Side-chain recognition between a minibinder and a Streptomyces cupin protein

The target is a cupin domain-containing protein from an unclassified Streptomyces. Its sequence is: MAPAPPGVRTAPLERHDAVPEPATTTTPAPDLAPGPAPSPRTAAPETPSLEGWSIVHVDDSVPWIPWGSDGKARARLTARADGYLMALVEAEPGYVTDPHTHAHTEFLYVIEGDCVNQGVPMTTGDVFAAAAGSRHSHFEALTPVRYLSVFKLPQDREDG

The binder is a helical miniprotein of 63 residues, which starts as: MTKEERMKFKDKRIKKLLKKLAKKDKKKAKKYAKEMNEAKKNGDVQKLFEIMVMILEELYYVQ

Structure prediction before any mutation:
């Protein structure tokens, strides 16, 4: 039934060392001292620039908005740069997108679930890229689907 | 849903959002209202969707 080798087996274990024990007169440094201190104890490494970055922790503070026209999908708008947006979409079975022509390339990654896109079945892990000018006539969720859509909104020439 | 039902749904939603935006930025609210009316005249459901997303960005992501 269940094996009952009690105790250690294996190894262990006690492997004599994860690191060779130094032959020194001192005890191992207590706590292996924080080796080089984290940045604050020496000249700090340069802080990376976040200019131009959009980093979003997706949590309850990111609101859901309705998606599509049939009441069967919702989205969170997350990261953005250069007019592109990353929308995290959750769709119920039977969700169908509005037909449209892509003003800009759209990328989509199926995080989980099954859908049919332009007559092509897609499942967890599948992706598409739809070039600007292409027609998106059918996207339908067959199961609950979560997907990431990256697309660009039209941008006025009067920035700001 | 028919195209007209989709247009009506988005129109109703966008009008509510525009009221909120006007309290924050009246100039942008007037701009989007004009764009919404043009999209309605053209029967452009996708443009209405894009307008709705842009208004939501102004309300929740721009200070």
């Amino acid at each position: 039934m269940a094996p009952a080798p009690p105790g250690v087996r294996t190894a262990p274990l006690e492997r004599h060392d994860a690191v060779p024990e130094p032959a020194t007169t001192t005890t191992p440094a207590p706590d292996l001292a924080p080796g080089p201190a984290p940045s604050p104890r020496t000249a700090a490494p340069e802080t990376p620039s976040l200019e131009g970055w959009s980093i979003v922790h997706v949590d309850d503070s990111v609101p859901w908005i309705p998606w599509g026209s049939d009441g069967k999908a919702r989205a969170r708008l997350t990261a953005r740069a250069d007019g592109y947006l990353m929308a995290l979409v959750e769709a119920e079975p039977g969700y169908v997108t509005d037909p449209h022509t892509h003003a800009h390339t759209e990328f989509l990654y199926v995080i989980e679930g099954d859908c049919v896109n332009q007559g092509v079945p897609m499942t967890t892990g599948d992706v598409f890229a739809a070039a600007a000018g292409s027609r998106h006539s059918h996207f339908e969720a067959l199961t609950p689907v979560r997907y990431l859509s990256v697309f660009k909104l039209p941008q006025d020439r009067e920035d700001g | 849903m028919t195209k007209e039902e989709r247009m009506k749904f988005k129109d109703k939603r966008i009008k509510k959002l525009l009221k909120k935006l006007a309290k924050k930025d009246k100039k942008k609210a007037k701009k989007y209202a004009k764009e919404m009316n043009e999209a309605k005249k053209n029967g452009d459901v996708q443009k209405l969707f894009e307008i709705m997303v842009m208004i939501l960005e102004e309300l929740y992501y721009v200070q």

The site considered here consists mostly of target loops, including Ile65 to Gly71, Val96 to Pro99 and the stretch around Pro154, while strands contribute Leu77, Arg80, Leu85 and His100. All structures and binding outcomes that follow are computer predictions, not measurements. Each mutant is made from and compared with the baseline, the best design so far. At first this is the starting design, which has no reliably predicted position on the target.

The first mutant puts two acids into the binder's third helix, Q46E and Y61E, replacing residues with no assignable partners. Predicted affinity decreases. The binder's placement remains uncertain, so no contact explains the loss.

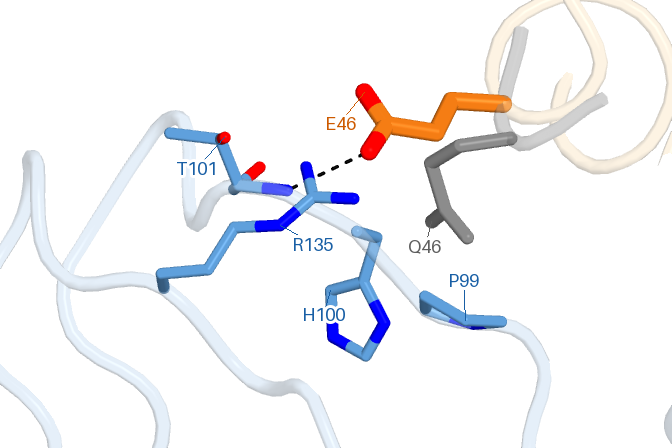
The Q46E swap, with the old side chain in gray, the new one in orange, and target Pro99, His100, Thr101 and Arg135 in blue. Here and below, any dashes link polar atoms that lie close in one sampled model; the text counts only contacts that most of the models share.

The second mutant alters the same unplaced helix with F49P, L56Y, E57K and Y61Q. Computed binding goes down, and again no dependable complex emerges. Proline may disturb the helix, but its effect cannot be separated from the other swaps.

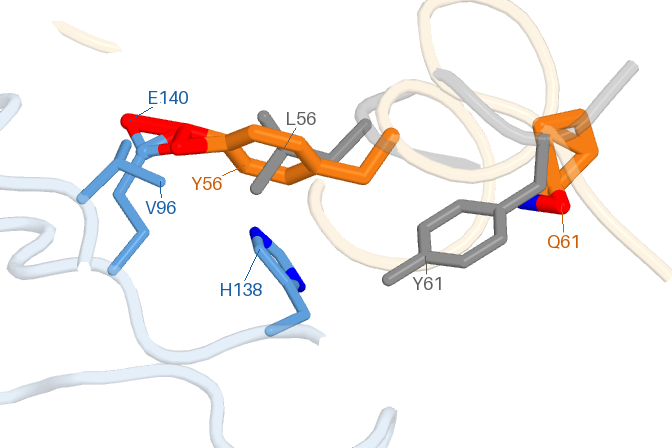
Y61Q and L56Y near target Val96, His138 and Glu140, with the old binder laid onto the new pose.

Also made from the starting design, the third mutant combines K47L, F49Y, L56R and E57K in the third helix. The result is a decrease in predicted affinity. The helix gains positive charge, but without a trustworthy pose the cause stays open.

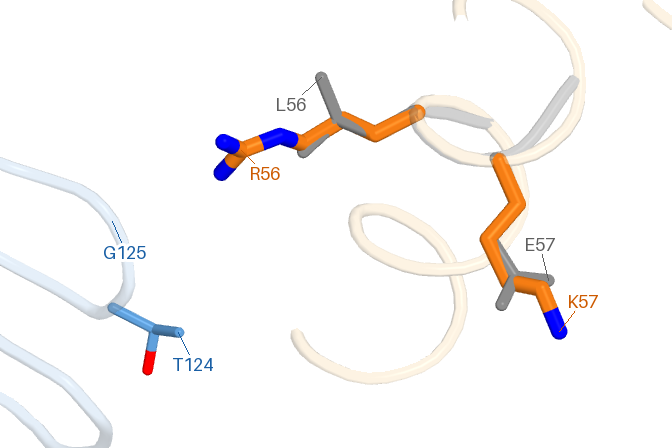
E57K and L56R near target Thr124 and Gly125, with the old binder laid onto the new pose.

The fourth mutant introduces two tyrosines, F9Y in the first helix and Q46Y in the third, where the old residues have no defined contacts. Predicted affinity increases, and this becomes the baseline. The binder now takes a definite position, with its Tyr9 against target Ser69 and Gly71 and its Tyr46 against target Asp98 and His100. A broad ring with a polar tip plausibly suits these polar surfaces, though neither swap can be credited alone.

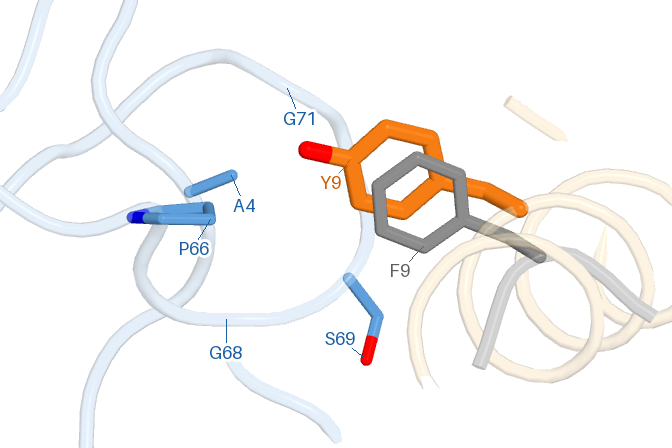
F9Y with target Ala4, Pro66, Gly68, Ser69 and Gly71.

Next come R6Q and E50Y. In the binder's first helix, Arg6 forms salt bridges with target Asp70 and Asp98, hydrogen-bonds to the backbone of Val96 and rests on Ser69; in the third helix, Glu50 lies against target Pro154. Computed binding goes down sharply. The pose becomes uncertain, perhaps because a shorter, neutral glutamine cannot bridge the two acids, although the added ring may also contribute.

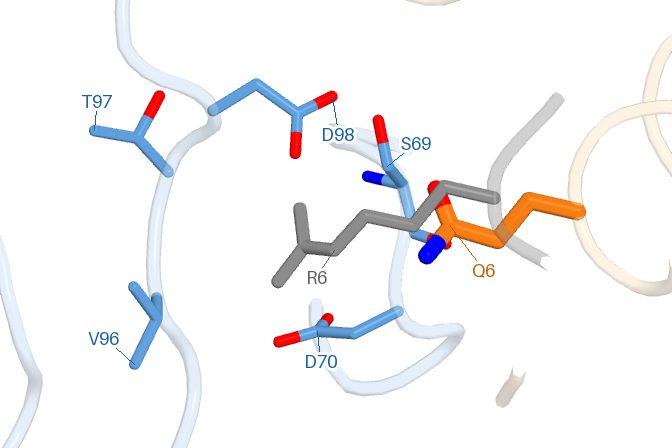
R6Q with target Ser69, Asp70, Val96, Thr97 and Asp98.

The single swap R13K exchanges one base for another in the first helix, where Arg13 leans on target Pro66. Predicted affinity is essentially unchanged, and the baseline keeps arginine. The lysine finds no lasting partner, while binder Lys31 gains a salt bridge to target Asp156, which may offset the lost packing.

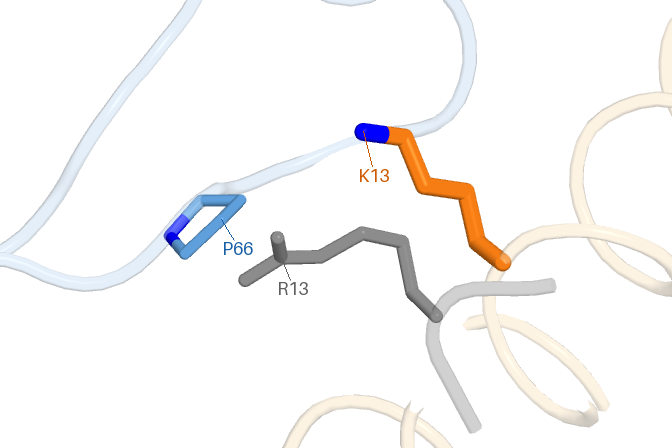
R13K beside target Pro66.

Y46H and E50S shrink two side chains of the third helix: Tyr46, which covers target Asp98 and His100, and Glu50, which meets target Pro154. Computed binding goes down. The binder can no longer be placed reliably, suggesting that one or both positions need the reach of the larger residue.

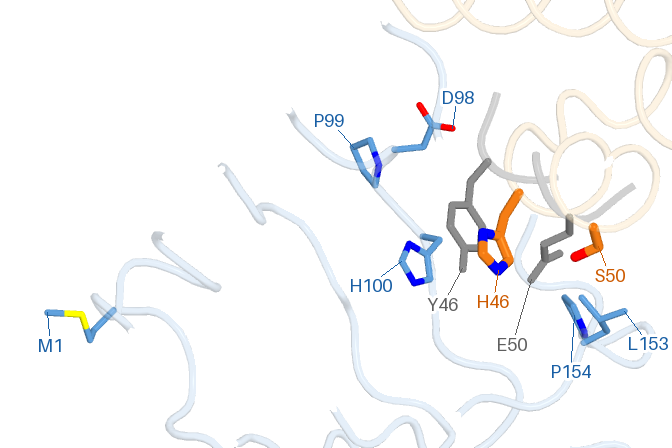
Y46H and E50S with target Asp98, Pro99, His100, Leu153 and Pro154.

E57Y replaces a third-helix glutamate that forms a salt bridge with target Arg80 and lies against Leu77 and Leu85. Computed binding stays about level, and the swap is not kept. Tyrosine touches the same residues and hydrogen-bonds to Arg80, so one polar bond may stand in for another. Elsewhere, binder Val53 and Tyr61 lose contact with target Leu153 and Arg80, respectively, and binder Glu35 approaches the like charge of target Asp156.

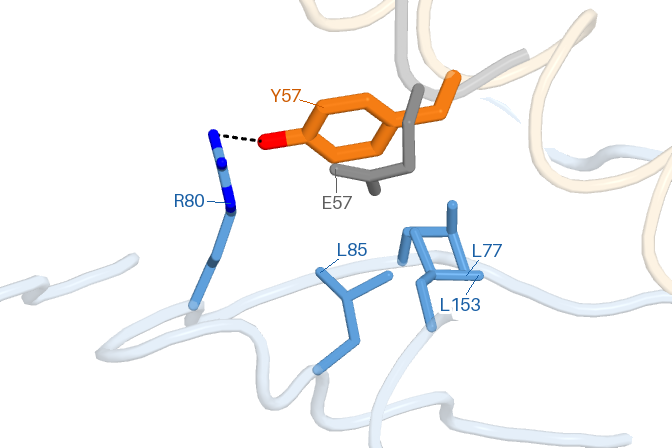
E57Y with target Leu77, Arg80, Leu85 and Leu153.

K10N acts on the first helix, where Lys10 hydrogen-bonds to the backbone of target Gly68 and touches Ser69. Predicted affinity increases greatly, making this mutant the baseline. Asn10 stays against Ser69 and now hydrogen-bonds to it instead of Gly68. A short amide, able both to donate and to accept, probably fits this loop with less loss of freedom than a long, flexible lysine.

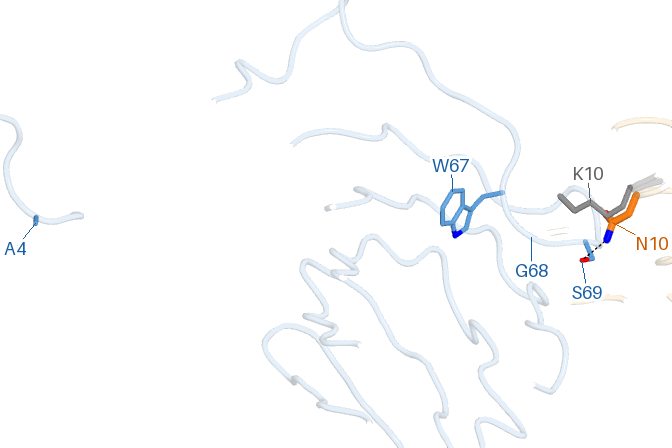
K10N with target Ala4, Trp67, Gly68 and Ser69.

The tenth mutant joins D25S, in a binder loop, to K47F, M52P and L56I in the third helix. Asp25 has no stable partner, Lys47 grazes target Pro154, Met52 brushes target Pro66 and Gly68, and Leu56 sits on target Ile65. Computed binding goes up, and all four swaps enter the baseline. Phe47 now rests against Pro154 and Ile56 keeps Ile65, while Ser25 and Pro52 make no sustained contact. Binder Asn10 and Arg13 gain hydrogen bonds to the backbones of target Gly68 and Pro66, respectively, although Asn10 loses its packing against target Ser69 and binder Tyr61 leaves target Leu77. Aromatic rings pair well with proline, which may help here, but no single swap is shown to be responsible.

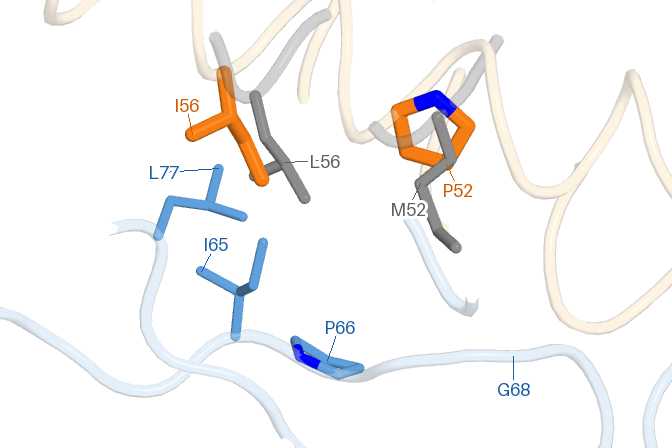
L56I and M52P with target Ile65, Pro66, Gly68 and Leu77.

N10D, R13E, F49M and Y61W are tried together. Binder Asn10 and Arg13 hydrogen-bond to the target loop from Pro66 to Ser69, Phe49 covers target Trp67 and Gly68, and Tyr61 touches target Arg80. There is a large decrease in predicted affinity, and no reliable pose survives. One likely factor is that carboxylates cannot donate hydrogen bonds to backbone carbonyls, though the two aromatic positions may matter too.

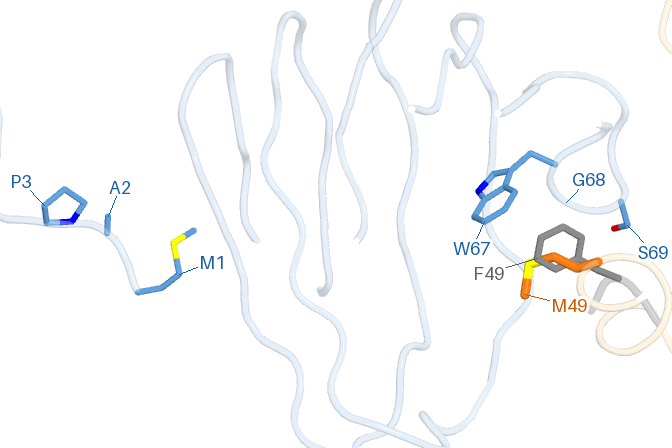
F49M with target Pro3, Trp67, Gly68 and Ser69.

Another mutant carries E35D in the second helix and V45N, F47Y and I56R in the third. The old residues touch target Arg157, Asp98, Pro154 and Ile65, in that order. Computed binding falls steeply. Tyr47 retains Pro154, but Asp35 loses its partner, and Asn45 and Arg56 make only glancing contact. The binder shifts: its Met1 and Arg6 part from target Asp70, and Arg6 loses its bond to target Val96. Putting polar groups in place of nonpolar packing residues may be what unseats it.

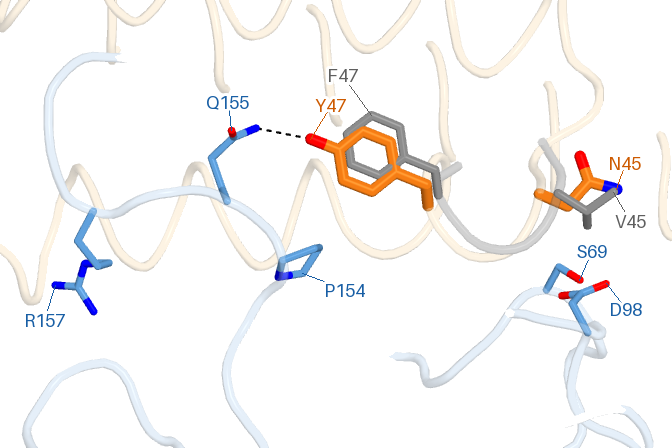
F47Y and V45N with target Ser69, Asp98, Pro154, Gln155 and Arg157.

The thirteenth mutant combines Y9F, K34R, Y46E and Y61L. Binder Tyr9 lies on target Ser69 and Gly71, Tyr61 meets target Arg80, and Lys34, in the second helix, has no regular partner. Tyr46 covers target Asp98 and His100 and in this baseline also hydrogen-bonds to the backbone of target Ala4. Predicted affinity decreases greatly, and the placement becomes doubtful. Glu46 is a reasonable suspect, since it trades a ring for a negative charge near Asp98, but three tyrosines are lost at once.

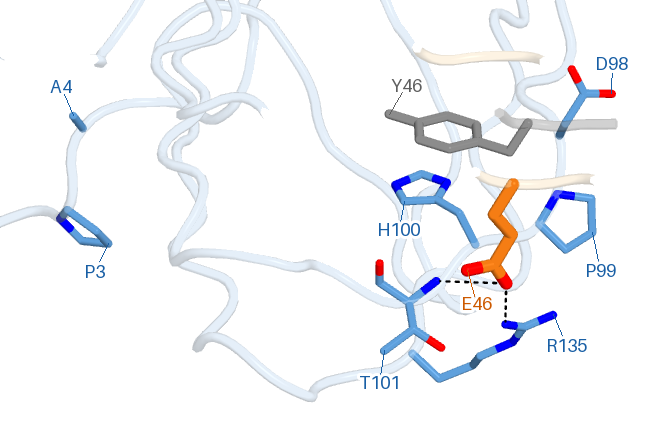
Y46E with target Ala4, Asp98, Pro99, His100 and Arg135.

T2S and R13L change a binder loop threonine with no persistent contact and the arginine that rests on target Pro66 and bonds to its backbone. Computed binding drops a long way, leaving no credible pose. Leucine's side chain cannot make that hydrogen bond, which makes it the likelier cause.

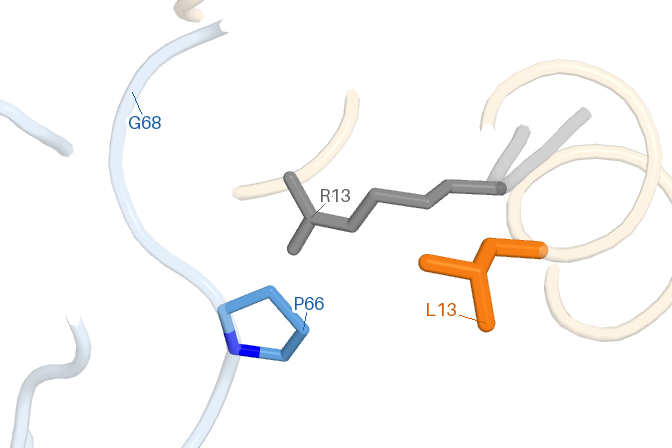
R13L near target Pro66 and Gly68, with the mutant laid onto the earlier design's pose.

E57M removes the binder carboxylate that pairs with target Arg80, beside Leu85. Predicted affinity decreases markedly. Methionine touches target Leu77 and Arg80 but makes no polar bond, and binder Tyr9, Asn10 and Tyr61 lose contacts with target Gly71, Gly68 and Arg80, respectively. Since tyrosine is tolerated here on an earlier baseline, the position seems to need a polar partner for Arg80, though not necessarily a charged one.

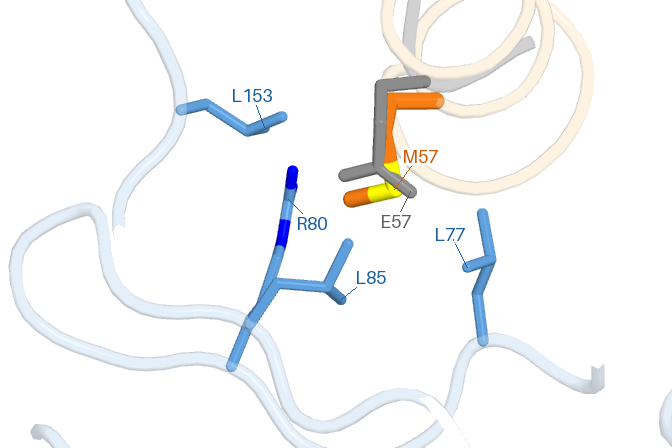
E57M with target Leu77, Arg80, Leu85 and Leu153.

R13L now appears alone, again replacing the binder's link to target Pro66. Computed binding goes down heavily, so this swap needs no help from T2S to do harm. Leu13 holds no stable contact and the binder moves, breaking the bonds from its Arg6 to target Asp70 and Val96. Together with the neutral result for lysine, obtained before the backbone bond appears, this suggests a preference for a long, basic side chain.

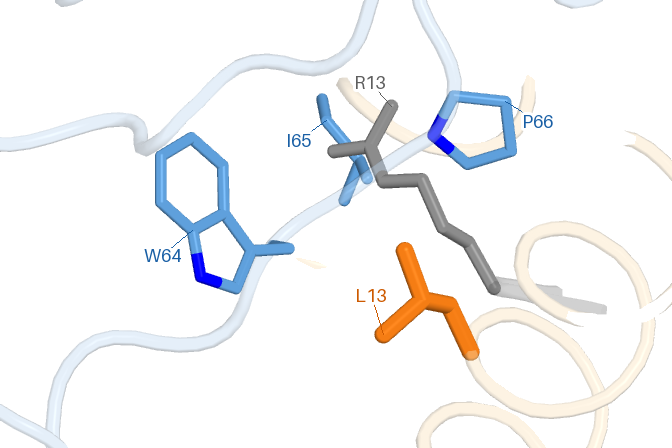
R13L near target Trp64, Ile65 and Pro66, with the old binder laid onto the new pose.

L59I substitutes an isomer for a third-helix leucine that makes no consistent contact with the target. Predicted affinity decreases steeply, and the pose is no longer dependable. The contacts do not explain this; isoleucine, which branches closer to the backbone, may disturb the binder's own helix or packing.

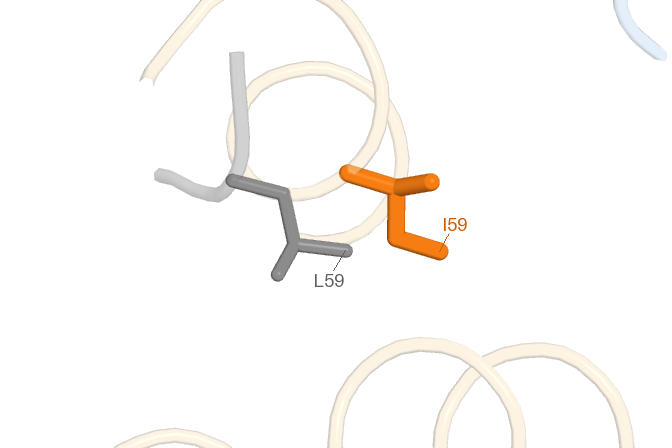
L59I, with no target residue close enough to be drawn.

E57A cuts the binder glutamate that engages target Arg80 and Leu85 back to a methyl group. A large fall in computed binding follows. Ala57 still touches Leu85 and bonds to Arg80 through the backbone, but the binder shifts, and its Arg6 loses the salt bridge to target Asp70 and the bond to target Val96. A backbone bond apparently cannot replace a polar side chain that reaches Arg80.

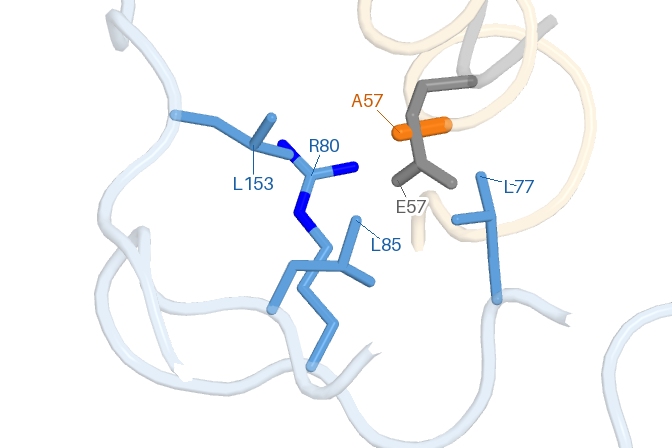
E57A with target Leu77, Arg80, Leu85 and Leu153.

The best design overall is the tenth mutant, which carries F9Y, K10N, D25S, Q46Y, K47F, M52P and L56I. Its interface is modelled with confidence, and its predicted affinity is far above that of the start. Its sequence is: MTKEERMKYNDKRIKKLLKKLAKKSKKKAKKYAKEMNEAKKNGDVYFLFEIPVMIIEELYYVQ

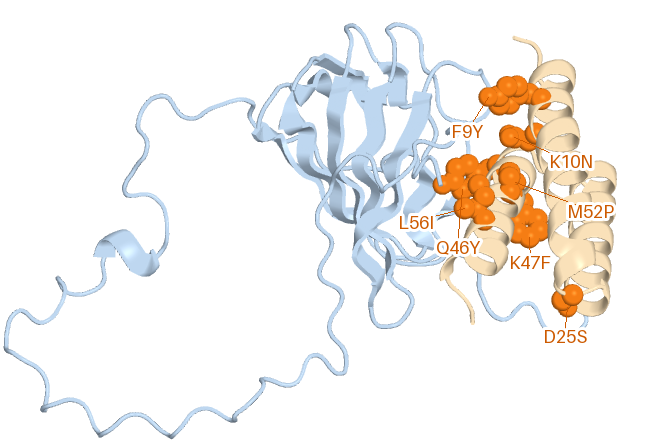
The whole final complex, with the target in pale blue, the binder in pale orange and the side chains that differ from the start as orange spheres.

The predictions favor a binder whose first helix meets the target's loops with polar groups. Arginine at position 6 spans target Asp70 and Asp98, and a long basic residue at 13 lies by target Pro66. Asparagine at 10, the clearest gain from a single swap, bonds to target Gly68 and Ser69. Tyrosines at 9 and 46, supported as a pair, cover target Ser69 and Gly71 on one side and Asp98 and His100 on the other.

Along the rest of the third helix, the favored design relies mostly on nonpolar packing, though these residues are not tested singly: Phe47 on target Pro154, Phe49 and Val53 on target Trp67, Met54 on target Leu153, and Ile56 on target Ile65. Position 57 calls for a side chain that can bond to target Arg80, such as glutamate or tyrosine. The predictions disfavor leucine at 13 and methionine or alanine at 57 and, less certainly because the swaps come in groups, acids at 10, 13 and 46 or polar residues at 45 and 56. They also favor keeping leucine at 59, where even a conservative swap without a target contact greatly lowers computed binding.